Fitting a minibinder to a MoaD/ThiS family protein

How does a binder cover a greasy patch that is ringed by polar and charged groups? On this MoaD/ThiS family protein from Actinomycetes, strands expose valine and leucine side chains close to carboxylates, amides and arginines. Burying hydrocarbon is generally favorable, while taking water away from a polar group has a cost that new interactions must repay.

Target sequence: MPIISISDETTTGPKTPAWAMEIFEETVRLDELIRRRIFQEVAESGTAADPQEKTSTALAAFTRNAFVVLVDDRQVTELDDEVHLSAGSRVTFLKLVPLVGG

Starting minibinder, 92 residues: SNHFPSRVERDLLPHLAEARRLAADMGTALYNDDPAGTEATGQEQIGAKKAFDAYAAANAGEEPRFPELFRRTRRILSIVENLYSKARRKAQ

Predicted complex (target, then binder):
């Protein structure tokens, strides 16, 4: 059962609870991992947000280093890096700068 | 009012706070395309990592008691180091 754990963190605040995401591939590019995380978040949130637009925004933010991504405590630095995932893999999105809080 | 942080917790908190400040400063400098800020923060990170590594070595017996504080501090300092290295590669 290919379930991974998604965590969101900031440099100064407490961690939010991790949540689960199903991923069936053993490898995935970081940009696709980000896209799938965003699409599931929007689907579960009940908001009217456009997940494709949110993904584009998140990818741009990553290239400007607004956040970093860690997989099992290893930083993935490029959008075209391939990420190895297994059941129980932990993916952390850590914000480096405050995003617009409004 | 009778709850006190342990000596090791008190010693670690400044290291963690410094790591968090450096991560925020590096993120801000990179986001704003500020190469002087990137370089200054990178140099500060080198010193902070050296100080933390010395503390961790001197207190290795305490690490099993406070594993999350040591892990978080080490992790954040490593993130800043990786961001600095990435920025320097792009400047070449």

The binder meets the target with its first and third helices. Each round mutates the best design so far and is compared with it, and mutations are carried forward only where stated. All structures and binding effects here are computed rather than measured, so they may be mistaken.

1. Binder Asp33, in a loop, grazes target Arg64, while binder Arg71 on helix 3 forms a salt bridge with target Asp73 near the target's positive Lys15 and Arg90. Is there any binding penalty from D33W with R71N? Yes, a penalty is predicted. The variant cannot be placed reliably on the target. Losing the salt bridge may matter, but the two mutations cannot be judged separately.

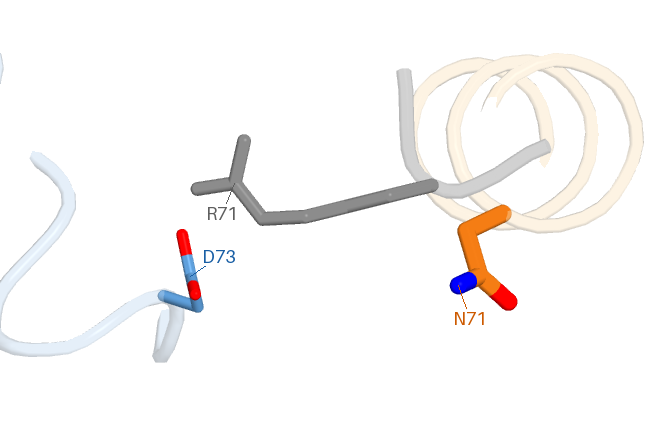
R71N beside target Asp73, with the old side chain in gray, the new one in orange and the target in blue. Throughout, dashed lines are the polar contacts of just the one model drawn; the description keeps to bonds found in a majority of the models.

2. On helix 3, Arg75 pairs with target Glu9 and Asp73 and rests against target Leu70, whereas binder Arg72 has no steady partner. With R72D and R75M, would the binder hold on more firmly? No, less firmly, according to the prediction. No dependable bound arrangement emerges, so contacts cannot tell us which mutation is responsible.

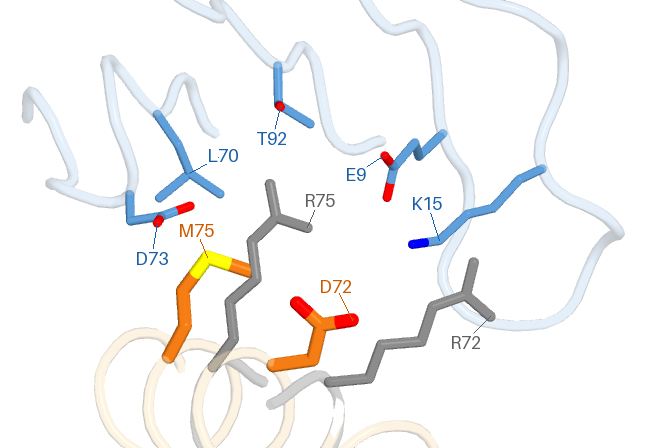
R75M and R72D with target Glu9, Lys15, Leu70, Asp73 and Thr92.

3. Ala23 on helix 1 only brushes target Thr11 and Leu96. Does A23F undermine what the best design so far does well? Yes, it undermines predicted binding. The binder's placement becomes uncertain, perhaps because a rigid aromatic ring needs more room than this spot offers.

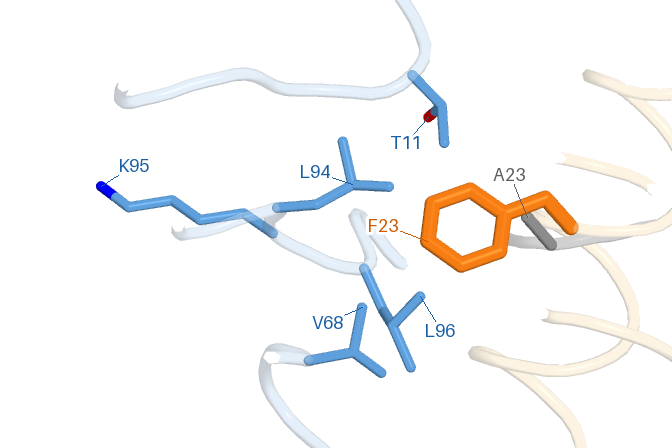
A23F with target Thr11, Val68, Leu94, Lys95 and Leu96.

4. Binder Arg75 still bridges to the target's Glu9 and Asp73 and leans on its Leu70. Is the binder weaker or stronger with R75I? Far stronger in the prediction, and the mutation is kept. Ile75 sits against target Asp73, and binder Ile79 gains contact with target Gln75. Salt bridges can return little once desolvation and the ordering of a flexible chain are paid for, so a compact, branched hydrocarbon may fill this space more cheaply.

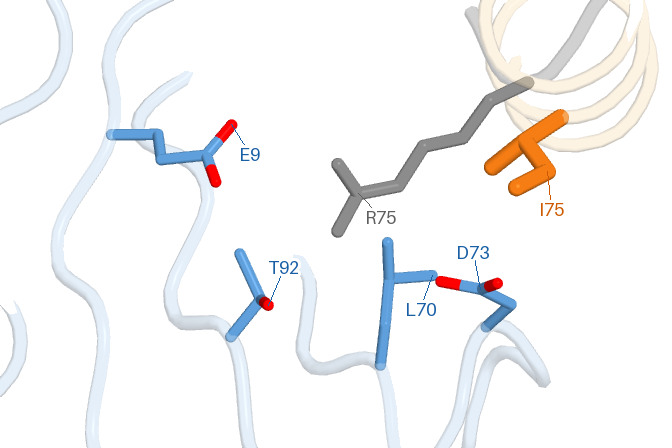
R75I with target Glu9, Leu70, Asp73 and Thr92.

5. Ile79 on helix 3 covers target Val68, Leu70 and Gln75, and binder Ala23 lies at the edge of target Thr11 and Leu96. Does A23E with I79Y do anything to binding at all? Yes, it greatly weakens predicted binding, leaving no trustworthy placement. A charge beside a leucine and a large ring against the target's strands are both plausible causes.

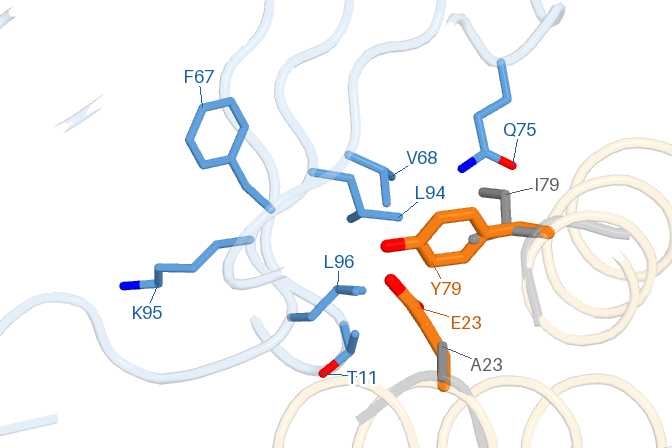
I79Y and A23E, laid onto the earlier design's pose, near target Thr11, Val68, Gln75, Leu94 and Leu96.

6. Binder Arg72 now makes glancing contact with target Lys15. Is R72Q predicted to strengthen or weaken binding? Neither; predicted binding stays about the same, and arginine remains. Gln72 skims the same lysine, suggesting that this position contributes little in this design.

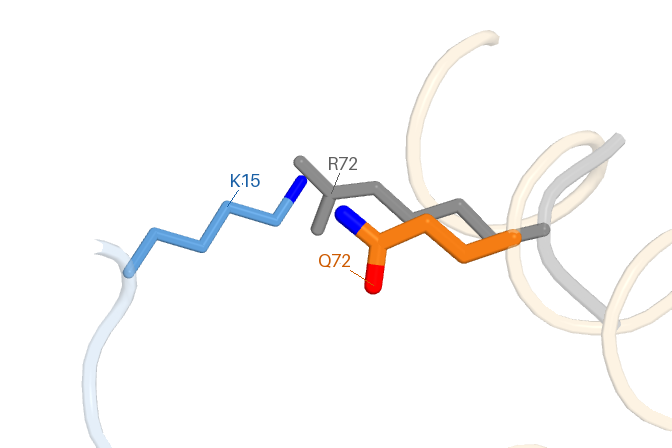
R72Q beside target Lys15.

7. Leu30 on helix 1 lies against target Asn65, and Asn82 on helix 3 hydrogen-bonds to target Gln75. Do L30F and N82Q bring any binding penalty? Yes, the modelled binding is weaker. Phe30 still meets Asn65, but Gln82 trades the hydrogen bond for contact with target Thr77. Binder Lys86 switches its hydrogen bond from that threonine's backbone to Asn65, and binder Leu83 leaves target Val68. This rearrangement may be the cost, though either mutation could drive it.

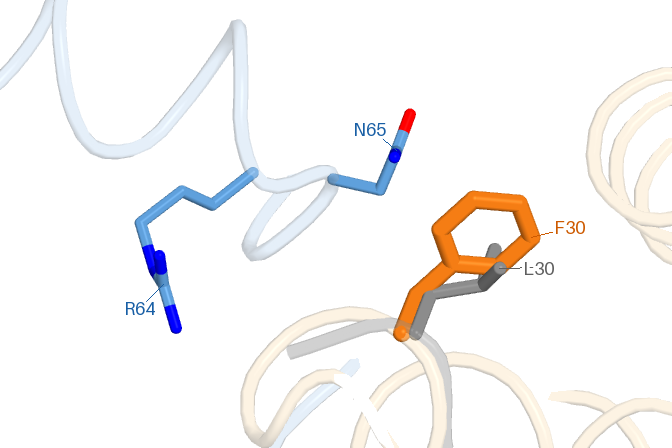
L30F with target Arg64 and Asn65.

8. Binder Leu30 again starts against target Asn65. Would L30Y alone give a firmer hold? No, the predicted hold is less firm. Tyr30 keeps that contact, but its neighbor Tyr31 loses both its backbone hydrogen bond and its packing with target Arg64. An aromatic ring at position 30 may disturb how this stretch of helix sits.

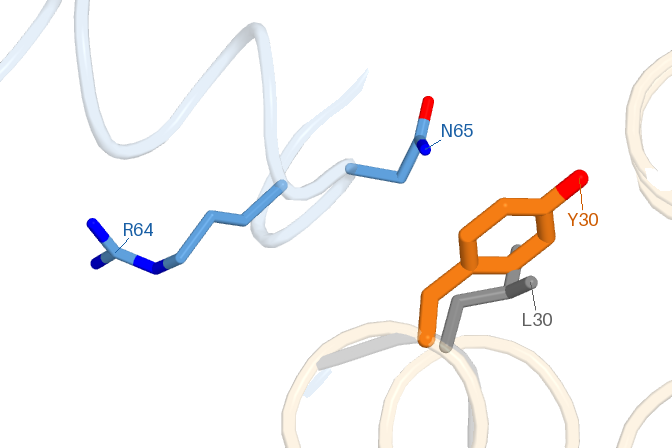
L30Y with target Arg64 and Asn65.

9. Binder Ile75 touches the negatively charged target Asp73. Does I75K undermine the best design so far? Yes, predicted binding falls sharply. Lys75 forms a salt bridge with Asp73 and reaches target Leu70, while binder Ile79 loses target Gln75. As with arginine, the charge pair probably fails to repay the cost of confining a long, well-hydrated side chain.

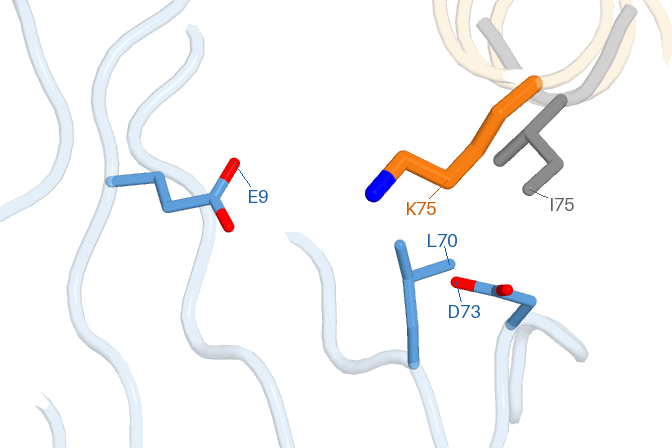
I75K with target Glu9, Leu70 and Asp73.

10. Binder Ala23 scarcely reaches target Thr11 and Leu96, and binder Ile75 abuts target Asp73. Weaker or stronger: the binder with A23L and I75R? Weaker, as computed. Leu23 settles against Thr11 and Leu96, and Arg75 regains its salt bridges to target Glu9 and Asp73. Round 4 points to arginine as the likely liability, so the leucine need not be harmful itself.

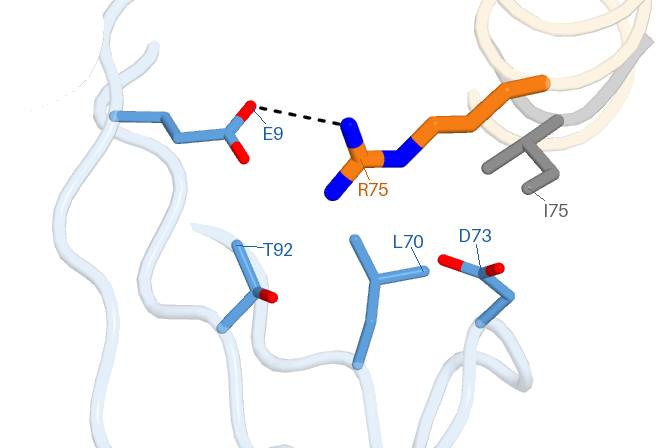
I75R with target Glu9, Leu70, Asp73 and Thr92.

11. Binder Leu30 and Leu83 both touch target Asn65, and Leu83, on helix 3, also covers target Val68. Do L30S and L83Y affect binding at all? Yes, they are predicted to weaken it greatly. Ser30 hydrogen-bonds to the backbone of target Arg64, while binder Tyr31 stops packing there. Tyr83 meets target Asn65 and Leu96 but gives up Val68. Lost hydrophobic fit at either leucine could explain the drop.

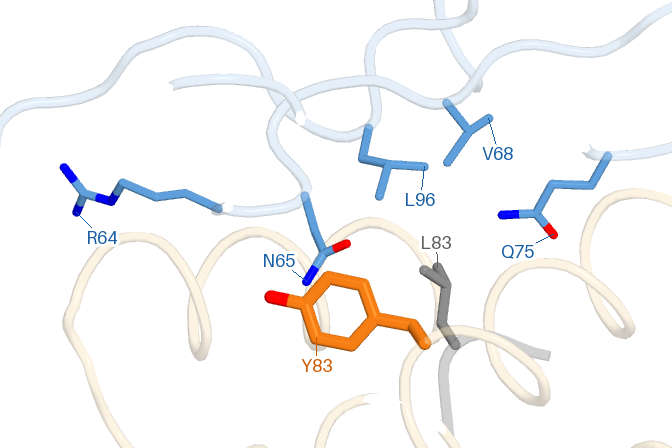
L83Y with target Arg64, Asn65, Val68, Gln75 and Leu96.

12. Binder Arg71 pairs with target Asp73 but lies near the like charge of target Arg90, and binder Ile79 spans target Val68, Leu70 and Gln75. Is R71K with I79V predicted to strengthen or weaken binding? It is predicted to strengthen it, and both mutations are carried forward. Lys71 keeps the salt bridge without the close approach to Arg90 in this model, and Val79 touches only Val68. Less repulsion or an easier fit may help, but neither mutation is tested alone.

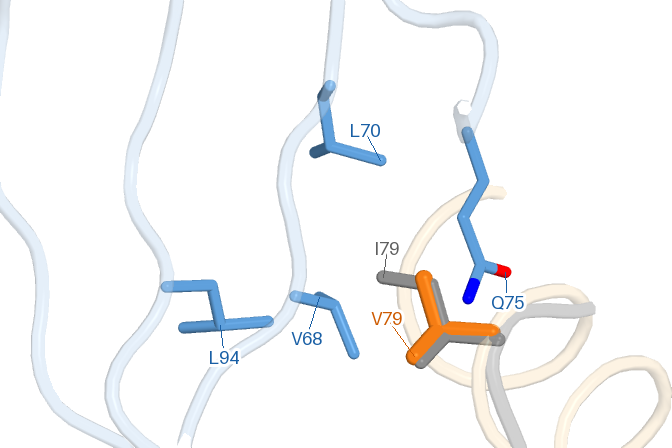
I79V with target Val68, Leu70, Gln75 and Leu94.

13. Binder Ile75 now contacts target Leu70 and Asp73, and Lys86, further along helix 3, hydrogen-bonds to the backbone of target Thr77. Any binding penalty from I75R with K86H? Yes, a large one is predicted. Arg75 restores its salt bridges, while the shorter His86 loses the hydrogen bond and only grazes target Glu78. Arginine has fared poorly here before, and the missing bond may add to the cost.

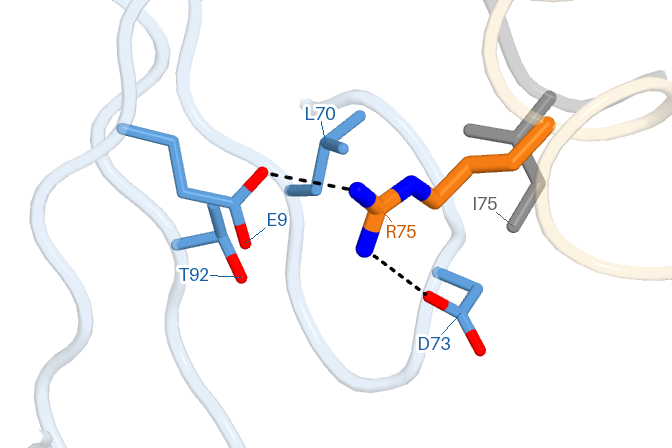
I75R with target Glu9, Leu70, Asp73 and Thr92.

14. Gly27 on helix 1 lightly touches target Asn65, Leu96 and Val97, and binder Val79 rests on target Val68. Would G27A and V79M make the binder grip more firmly? No, a looser grip is expected. Ala27 meets target Leu96 and Pro98, and Met79 reaches target Thr11, Val68, Leu94 and Leu96. However, the binder shifts, and its Tyr31 loses the backbone hydrogen bond to target Arg64. The added bulk seems to gain contacts by pushing the helices out of position.

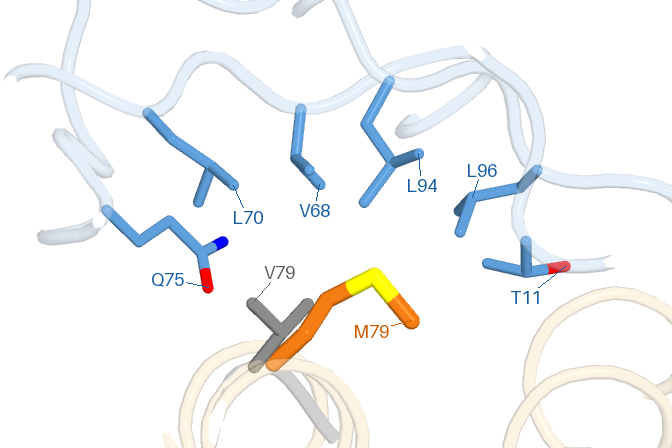
V79M with target Thr11, Val68, Leu70, Gln75, Leu94 and Leu96.

15. Binder Ile75 nestles against target Leu70 and Asp73. Does I75M undermine that arrangement? Yes, computed binding declines. Met75 retains Leu70 but loses Asp73. Both side chains are nonpolar, so the position appears to favor isoleucine's compact, branched shape as well as its lack of charge.

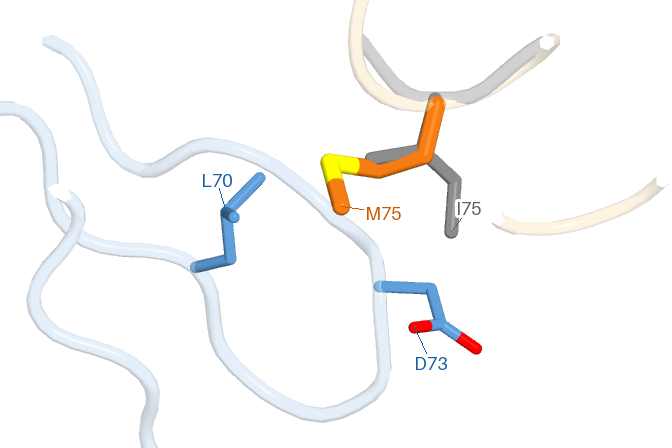
I75M with target Leu70 and Asp73.

16. In the best design so far, Arg72 forms a salt bridge with target Glu9. Is the binder weaker or stronger with R72N? Weaker, the prediction says. Asn72 finds no lasting contact with the target. The lost bridge may contribute, as may asparagine's poor tendency to form helices.

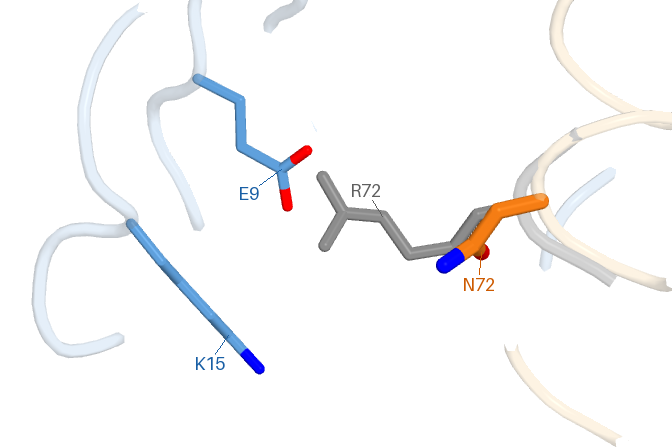
R72N with target Glu9 and Lys15.

17. Binder Arg72 has that same bridge to target Glu9, while Ile76, a helical turn away, has no consistent target contact. Does R72Q with I76H do anything to binding? Yes, it strengthens predicted binding, and both mutations are kept. Gln72 gives up the bridge, and His76 just brushes target Leu94. Elsewhere, binder Lys71 and Asn82 gain packing against target Asp73 and Gln75, respectively. The mutated residues' own contacts do not explain the gain. The neutral result for R72Q in round 6 hints at a role for His76, but it comes from a different background.

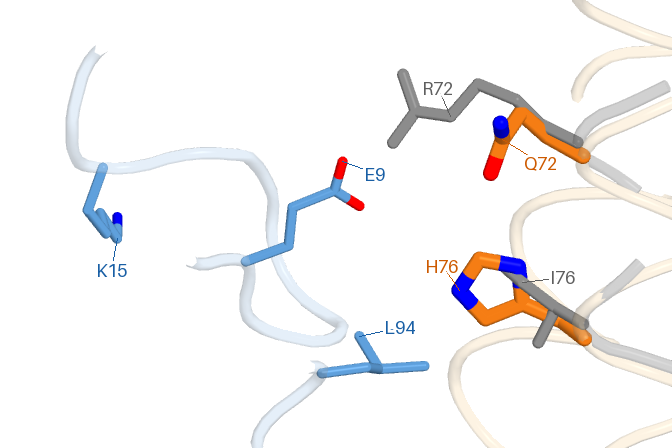
R72Q and I76H with target Glu9, Lys15 and Leu94.

18. Arg20 on helix 1 lies against target Thr11. Is R20V predicted to strengthen or weaken binding? It is predicted to weaken it. Val20 still touches Thr11, but binder Ile75 loses target Leu70. A short side chain less suited to a helix may subtly alter how the binder sits.

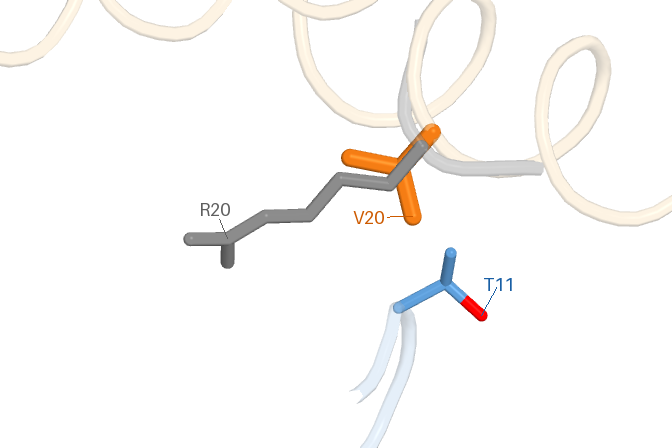
R20V beside target Thr11.

The best design overall comes from round 17. It carries R71K, R72Q, R75I, I76H and I79V, has a confidently modelled interface, and is predicted to bind far better than the start.

Final sequence: SNHFPSRVERDLLPHLAEARRLAADMGTALYNDDPAGTEATGQEQIGAKKAFDAYAAANAGEEPRFPELFKQTRIHLSVVENLYSKARRKAQ

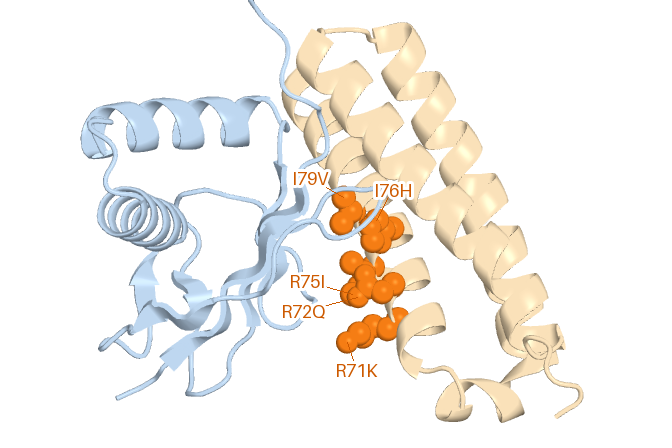
The final complex, with the target in pale blue, the binder in pale orange and side chains that differ from the start as orange spheres.

What does this target want from a binder? The predictions favor modestly sized aliphatic side chains along helix 3: Ile75 against target Leu70 and Asp73, Val79 against target Val68, and Leu83 against target Asn65 and Val68. The evidence is clearest at binder position 75, where isoleucine outranks arginine, lysine and methionine. Polar residues flank this core, with binder Lys71 paired to target Asp73, binder Asn82 hydrogen-bonded to target Gln75, and binder Lys86 to the backbone of target Thr77. Binder Arg89, never varied, pairs with target Glu78. At the margin, the binder's Gln72 and His76 are favored together, while asparagine at 72 is disfavored.

On helix 1, the predictions favor keeping Arg20 against target Thr11 and Leu30 against target Asn65, with binder Tyr31 holding its backbone hydrogen bond to target Arg64. They argue against a positive charge at binder position 75 and aromatic rings at 23 or 30, and, on the weaker evidence of paired mutations, against larger side chains at 79 or 83. An added salt bridge or a wider spread of contacts does not by itself improve predicted binding at this site.